Tuning a nanobody against a Serratia DUF2913 protein

The target was a DUF2913 family protein from Serratia, possibly a single domain of it: MRFPGKHHLSAQPSGVLRPGSTGHDGIAGTPYAENLFLIRWLAIAQKQKRFPRSVAIDIQWLLDRGRKHGPAGHLRQHLEYLWRSCSGNLAAQSDLFRLTYASETLKDQGWDNYVLDAKEWKSGIVPTPSQHNGFYVEKTALNAAFAQDGRHLHAVTFRVVGDADRFMHVMAEYGLCTRRQGSTSACHTIALEPA

The starting binder was a 122-residue nanobody: QVQLQESGGGLVQAGGSLRLSCAAAGRTSSIYFMGWFRQAPGKEREFVGTMDWIDGTTYYADSVKGRFIISRDNAKNTVYLQMNSLKPEDTAVYYCAANTGPGASESFYNYWGQGTQVTVSS

Predicted complex (target, then binder):
């Protein structure tokens, strides 16, 4: 059984855990507000059947815990665990799973992640991150870089604003290989290469 | 480590009842879920039902709702599956499973019993 979204790195994990938020603090200032937000998001997604039937019990369990125990149900922590565990085989973590993990680590450190369409990517414009640091990737290239089982097939280029050395360090912590290709006045260009 | 021991399988006529037991030993304080899966010949293993071990909430597959009841004995670290109104379609090897982390879907269960055969004759 597998959790969906293995070919949509930033759209799936970040969206599920913090739907509609890209650094906003308007709602998530308290544990109660975060719990209510996650319950509402999960309930809407369940009603709209956004999750595969194979994880339906996990979604219902999360809803029950959030409703029954409030913040003490640790809904965000369990959702993050389930997502990270279900995006690939637990016994053999895929390259895509490792990339997802590294991306979440960067977001926890205040980085913004942007997945750009081909038009946005060709323009060369990088949206300003909400803080100092951001990383950017083209959607089609990202999806094409990984096999259905999450193996890394082809190099994919990231644009990085801010602390590029930190970006590369976090990627290396998860066993991912990066190579600096260059920099412009706007960003650093860093390739994520197959091992 | 968690060790699971099932008992209670057997032969029963359609409409009858059986109760399966699964005793857990070892690091049982870390259990999130204890539940039941089954596998009929030539079919993939399927979910039957499970219990959130912290608060006792139970979850069931649609095919067994209203007929199967999961309960527990906390003092014995034992989960039970009471199977009522049995049908020939319920014939399978029944497995007890435990998960020591969040998640009730089959891939999350990291400890499994040996299985016990349940046969329902028409």
């Amino acid at each position: 059984m597998r959790f969906p979204g293995k070919h949509h790195l930033s759209a799936q994990p970040s969206g599920v855990l913090r739907p509609g938020s890209t650094g906003h603090d308007g709602i998530a200032g308290t544990p109660y507000a975060e719990n209510l937000f996650l319950i509402r998001w999960l309930a809407i997604a369940q009603k709209q059947k956004r999750f595969p039937r194979s994880v339906a019990i996990d979604i219902q369990w999360l809803l029950d815990r959030g409703r029954k125990h409030g913040p003490a149900g640790h809904l965000r922590q369990h959702l993050e665990y389930l997502w990270r565990s279900c995006s690939g085989n637990l016994a053999a973590q895929s390259d895509l799973f490792r990339l997802t993990y590294a991306s979440e680590t960067l977001k926890d450190q205040g980085w913004d992640n942007y997945v750009l369409d081909a038009k946005e990517w060709k323009s060369g414009i990088v949206p300003t991150p909400s803080q100092h640091n951001g990383f950017y990737v083209e959607k089609t290239a990202l999806n094409a870089a990984f096999a259905q089982d999450g193996r890394h097939l082809h190099a994919v280029t990231f644009r990085v604003v801010g602390d590029a050395d930190r970006f590369m360090h976090v990627m290396a912590e998860y066993g991912l290989c990066t190579r600096r290709q260059g920099s412009t006045s706007a960003c650093h260009t860093i390739a994520l290469e197959p091992a | 480590q968690v060790q699971l021991q099932e008992s209670g399988g057997g032969l029963v006529q359609a409409g009858g009842s059986l109760r399966l037991s699964c005793a857990a030993a070892g690091r049982t304080s870390s259990i999130y879920f204890m539940g039941w899966f089954r596998q009929a010949p030539g079919k993939e293993r399927e979910f039957v039902g499970t219990m959130d071990w912290i608060d006792g909430t139970t979850y069931y597959a649609d095919s067994v709702k209203g007929r199967f009841i999961i309960s527990r004995d906390n003092a014995k670290n034992t989960v039970y599956l009471q199977m009522n109104s049995l049908k020939p379609e319920d014939t399978a090897v029944y497995y007890c499973a435990a998960n020591t982390g969040p998640g009730a879907s089959e891939s999350f269960y990291n400890y499994w019993g040996q299985g016990t055969q349940v046969t329902v004759s028409s």

The site was mostly helical. One stretch of the target presented Ile57, Asp58, Trp61, Asp64, Arg65, Lys68 and His69, another presented His78, Tyr81, Leu82, Ser85 and Cys86, and a loop added Ser54 and Val55. The nanobody's CDR2 lay along the first stretch, while CDR3 reached across both. Numbering runs sequentially along each chain and follows no antibody scheme.

All structures here were computed, and every verdict on binding is a prediction from a modelled interface, with nothing measured. A script chose changes to the binder, building each candidate on the best design so far, the incumbent.

The first candidate combined F33G, S105G and F108D, and the predicted effect was strongly negative. Binder Phe33 had rested on target Trp61, Ser105 had hydrogen-bonded to target Asp58 and the Ser54 backbone, and Phe108 had covered target Asp58, Leu82, Ser85 and Cys86. No reliable pose emerged. Losing aromatic surface and putting a carboxylate near Asp58 could both have contributed.

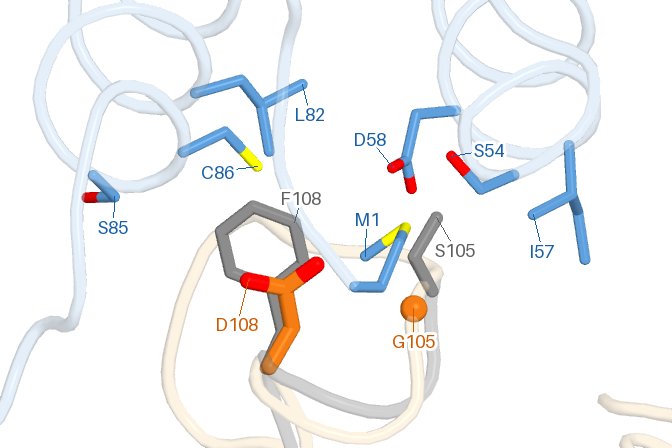
F108D and S105G near target Ser54, Asp58, Leu82 and Cys86, with old side chains in gray, new ones in orange and target residues in blue. Dashes in these pictures mark polar contacts in a single prediction; the text counts only contacts that most of the models share.

S29F, G103I and S105I together left the modelled interaction about the same, so they were not kept. Binder position 29 made no lasting contact either way. Ile103 packed against target Tyr81 and Leu82, where glycine had only grazed the surface, and Ile105 traded serine's hydrogen bonds for contact with target Val55. The pose shifted, and several contacts went, including binder Asp52's salt bridge to target Arg65. Gains and losses apparently cancelled.

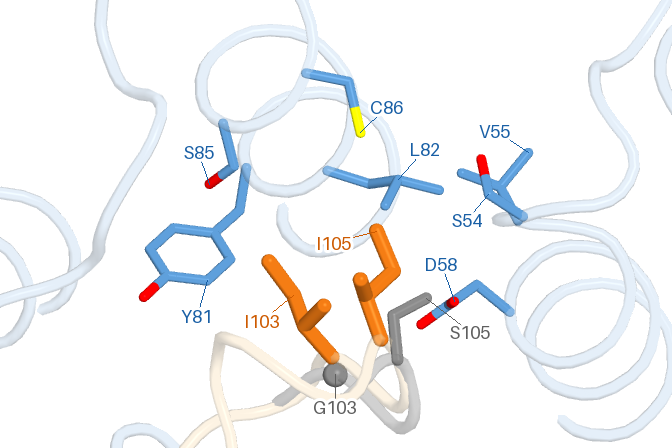
S105I and G103I beside target Val55, Asp58, Tyr81 and Leu82.

D55E, in CDR2, made no appreciable difference to the calculation and was set aside. Like aspartate, the longer glutamate formed a salt bridge with target Lys68 and a hydrogen bond with His69, suggesting that either acid could reach. Nearby, binder Asp52 lost its bridge to target Arg65.

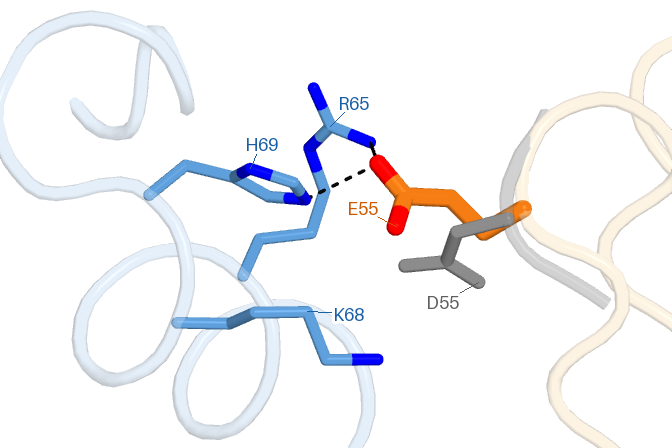
D55E with target Arg65, Lys68 and His69.

On its own, S105I was heavily disfavored by the calculation. It removed the binder hydroxyl that had bonded to target Asp58, and the complex could not be placed with confidence. The same change had been tolerated alongside S29F and G103I, perhaps because Ile103 supplied compensating packing.

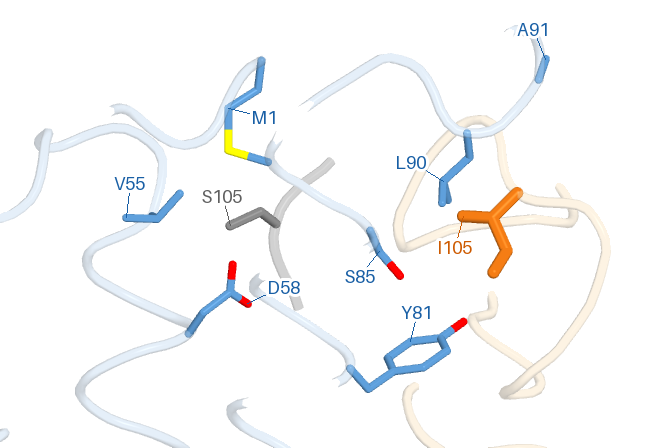
S105I near target Val55, Asp58 and Ser85.

With P102N, the modelled interaction got weaker. The binder's CDR3 proline had nestled against target Trp61, His78 and Tyr81, and asparagine yielded no dependable pose. A flexible, polar residue was probably a poor substitute for a compact ring that both restrains the loop and packs well on aromatics.

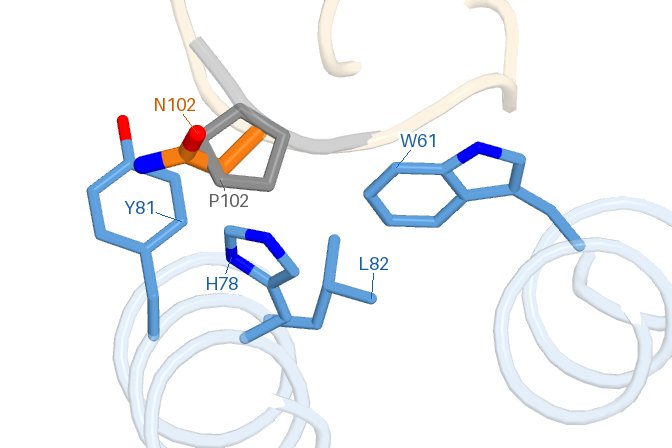
P102N among target Trp61, His78, Tyr81 and Leu82.

The next candidate carried D55L, Y59R and F108W, and its predicted effect was sharply negative. It removed the binder's acid facing target Lys68, replaced the tyrosine that lay across target Ile57, Trp61 and Asp64, and enlarged the ring beside target Leu82. Without a trustworthy structure, the damage could not be apportioned.

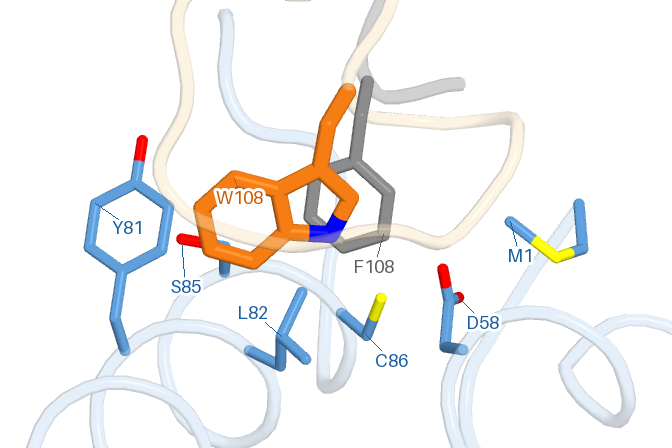
F108W near target Asp58, Leu82, Ser85 and Cys86.

The calculation also strongly disfavored D52Q, D55P and Y59R, all in CDR2. Binder Asp52 had hydrogen-bonded to target Trp61 and paired with Arg65, while binder Asp55 had paired with Lys68. No convincing pose remained. Removing acids and adding arginine plausibly clashed with this basic patch, though proline may also have distorted the loop.

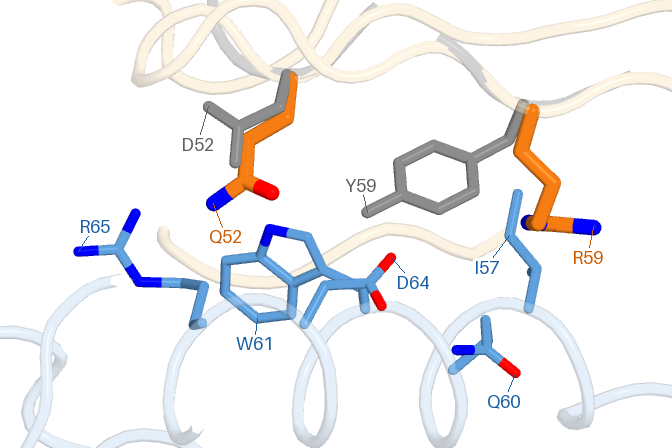
D52Q and Y59R facing target Trp61, Asp64 and Arg65.

Y59N alone made the modelled interaction much weaker. Binder Tyr59 had spread its ring over target Ile57 and Trp61 and hydrogen-bonded to Asp64, whereas the asparagine variant found no settled pose. Asparagine can donate a hydrogen bond, but it presumably lacked the reach and flat surface needed here.

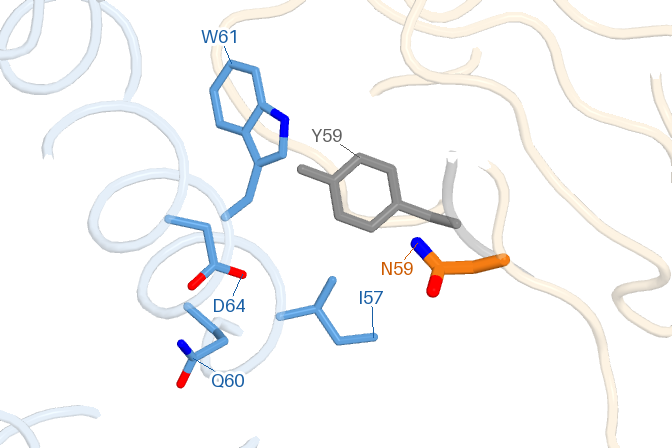
Y59N with target Ile57, Gln60, Trp61 and Asp64.

For F108I, the predicted effect was large and negative. The binder's phenyl ring had spanned target Asp58, Leu82, Ser85 and Cys86, and isoleucine left the placement uncertain. Hydrophobicity alone seemed insufficient, with the ring's size and shape likely to matter too.

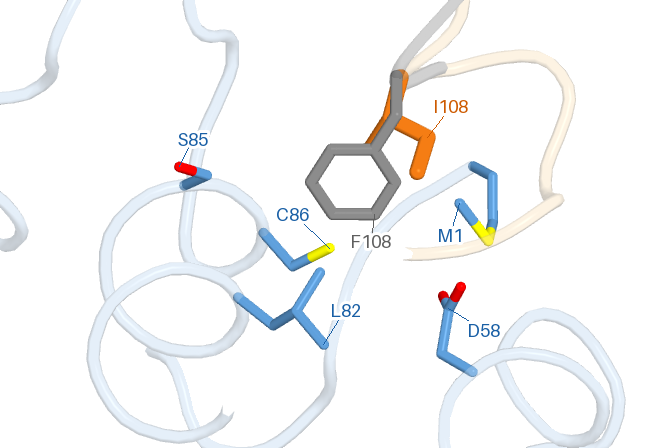
F108I beside target Asp58, Leu82, Ser85 and Cys86.

D55E, G101R and S105L were favored by the calculation, and this candidate became the incumbent. Binder Glu55 kept the bonds to target Lys68 and His69 and added packing on the histidine. Arg101 hydrogen-bonded to target Tyr81, where glycine had offered no steady contact. Leu105 gave up serine's side-chain bonding but retained its backbone bond to target Asp58, while packing against Val55, Asp58, Leu82 and Cys86.

There were costs: binder Asp52 lost its bridge to target Arg65, Pro102 left Trp61, and Phe108 left Leu82. Since D55E alone had been neutral, the CDR3 changes were the likelier source of the gain, but neither was isolated. Leucine, which branches farther from the backbone than isoleucine, may have fitted position 105 more easily.

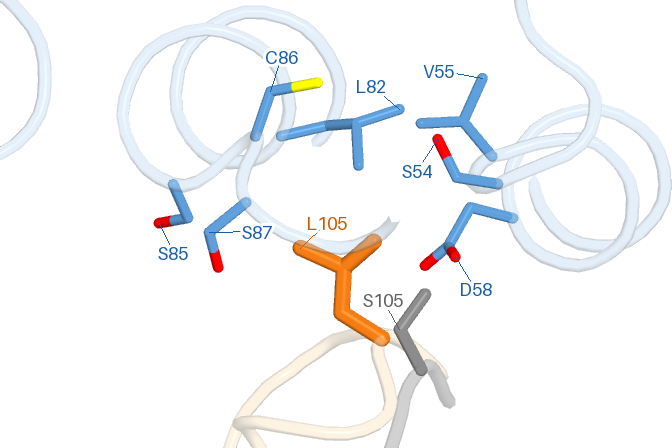
S105L among target Val55, Asp58, Leu82 and Cys86.

N110R left the predicted binding essentially unchanged and was not adopted. Neither residue at this CDR3 position held a steady contact with the target, which probably explains the indifference.

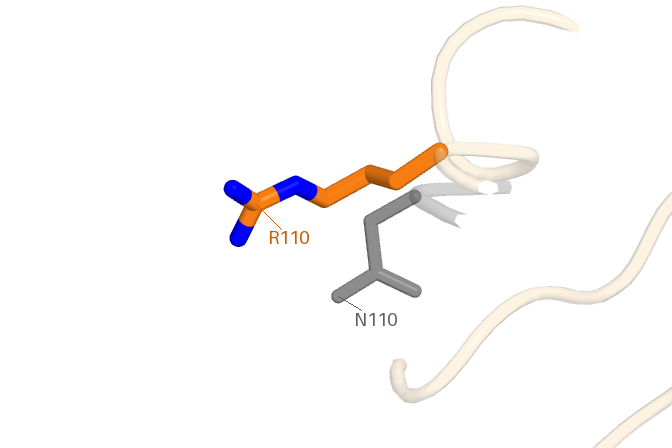
N110R, with no target residue close enough to be drawn.

The modelled interaction got far weaker with P102I. In the incumbent, binder Pro102 sat against target His78 and Tyr81, and replacing it left no credible pose. With polar asparagine and nonpolar isoleucine both disfavored, proline's particular shape or backbone constraint looked important.

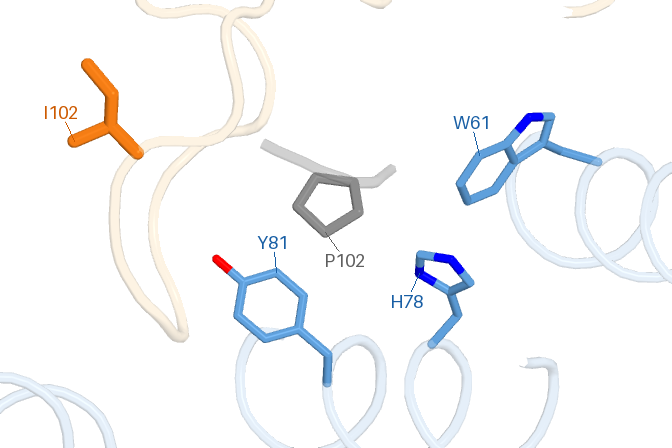
P102I near target Trp61, His78 and Tyr81.

Combining F33W, T57N and L105G had a strongly negative predicted effect. Binder Phe33 had packed on target Trp61, Thr57 had only brushed target Asp64, and Leu105 had filled the space by target Val55, Leu82 and Cys86. The model could not settle on a pose. Stripping away leucine or crowding Trp61 might each have been responsible.

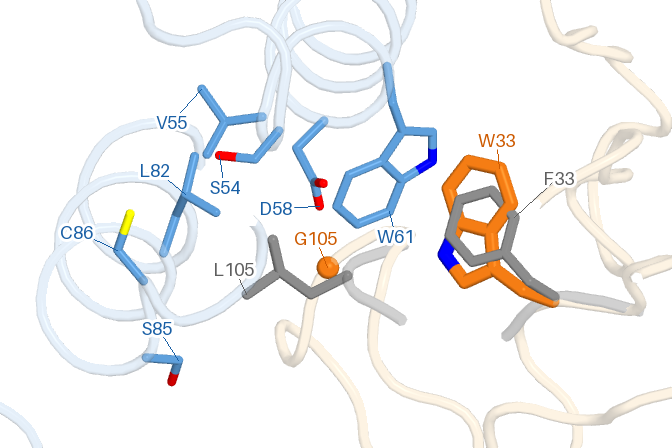
L105G and F33W with target Val55, Trp61, Leu82 and Cys86.

G103T had a positive predicted effect and was carried forward. Glycine had made only glancing contact with target Asp58 and Trp61, but the binder's new threonine hydrogen-bonded to Asp58 and packed on Tyr81. Its hydroxyl and methyl groups appeared well matched to a spot between an acid and an aromatic ring. As the pose shifted, binder Tyr32 gained contact with target Trp61, while Leu105 lost packing on Asp58 and Phe108 on Tyr81.

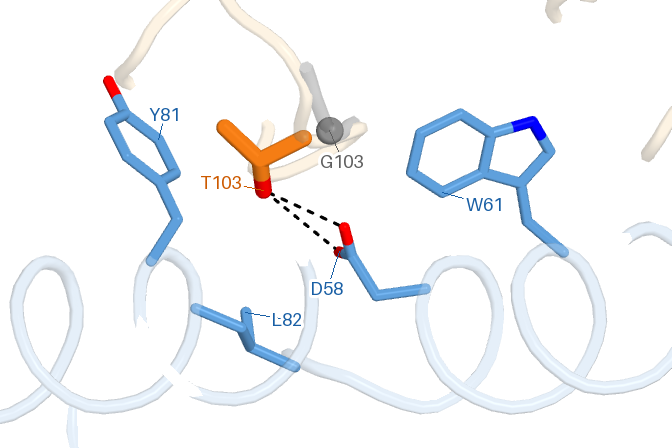
G103T among target Asp58, Trp61, Tyr81 and Leu82.

Y32N, Y59D and S107G made the modelled interaction much weaker. Both binder tyrosines had leaned on target Trp61, and Tyr59 had also engaged Ile57, Gln60 and Asp64, whereas Ser107 had no regular partner. No pose was dependable. The result echoed Y59N, with possible added repulsion between binder Asp59 and target Asp64, although the changes could not be separated.

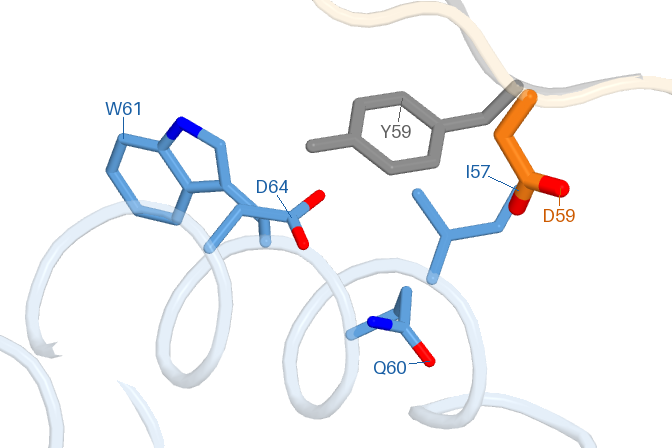
Y59D facing target Ile57, Gln60, Trp61 and Asp64.

The calculation came down heavily against T57N, R101I and P102V. In the incumbent, binder Thr57 and Arg101 only skimmed target Asp64 and Tyr81, respectively, while Pro102 packed on Tyr81. The new complex was too uncertain to interpret, but the earlier substitutions at 102 made the lost proline a reasonable suspect.

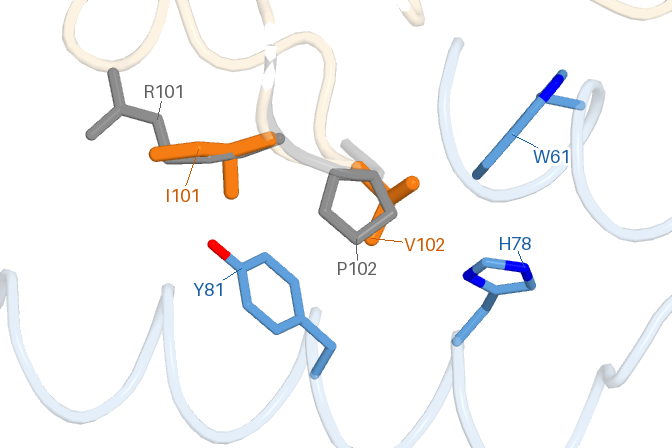
P102V and R101I near target Trp61, His78 and Tyr81.

With I54E, N99T and N110R, the modelled interaction got stronger, and all were kept. Binder Ile54 had lacked a steady partner, but Glu54 formed a salt bridge with target Arg65 in a shifted pose, engaging the charge that Asp52 had earlier released. Binder positions 99 and 110 made no lasting target contact before or after. The bridge was the most visible explanation, though I54E was never tried alone.

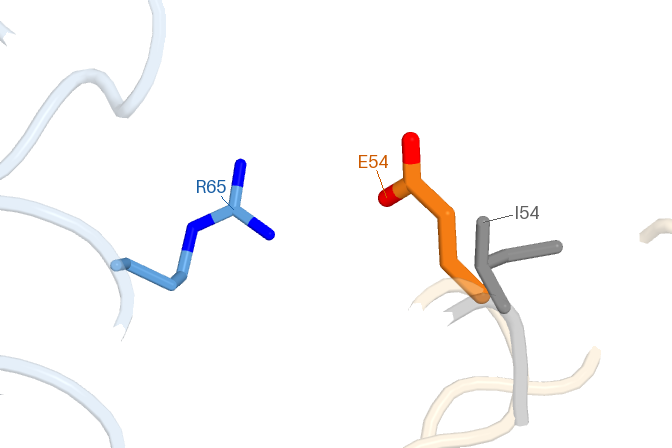
I54E beside target Arg65.

That candidate was the best overall, carrying I54E, D55E, N99T, G101R, G103T, S105L and N110R. Its predicted binding was far better than the starting design's, with moderate confidence in the modelled interface.

The final sequence was: QVQLQESGGGLVQAGGSLRLSCAAAGRTSSIYFMGWFRQAPGKEREFVGTMDWEEGTTYYADSVKGRFIISRDNAKNTVYLQMNSLKPEDTAVYYCAATTRPTALESFYRYWGQGTQVTVSS

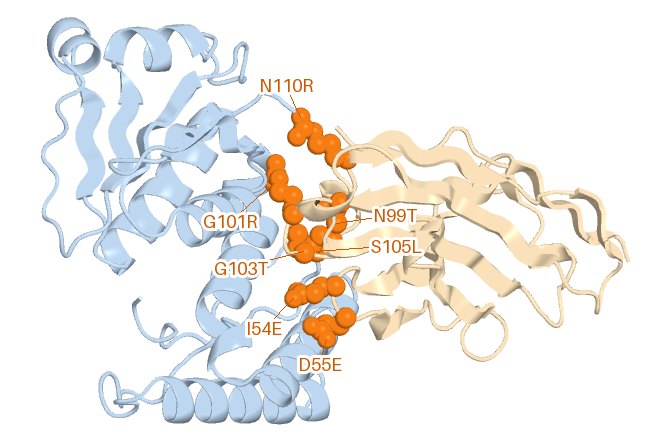
The final complex, with the target in pale blue, the binder in pale orange and side chains that differ from the start as orange spheres.

The predictions favored aromatic cover for the target's Ile57 and Trp61, supplied by binder Tyr32, Phe33, Phe47 and Tyr59, the last also bonding to target Asp64. They favored acids facing the target's Arg65, Lys68 and His69, with binder Glu54 and Glu55 in that role and Asp52 bonding to Trp61. In CDR3, the preferred arrangement put Arg101, Pro102 and Thr103 against target Tyr81, and offered target Asp58 hydrogen bonds from Thr103 and the backbone of Ala104 and Leu105. Binder Leu105 and Phe108 provided nonpolar bulk around target Leu82, Ser85 and Cys86.

The clearest things to avoid, according to the single changes, were replacing binder Pro102, swapping Tyr59 or Phe108 for a smaller nonaromatic residue, and putting isoleucine at 105 without supporting changes. Removing the CDR2 acids or reducing position 105 to glycine was also disfavored, though only ever in combination with other changes.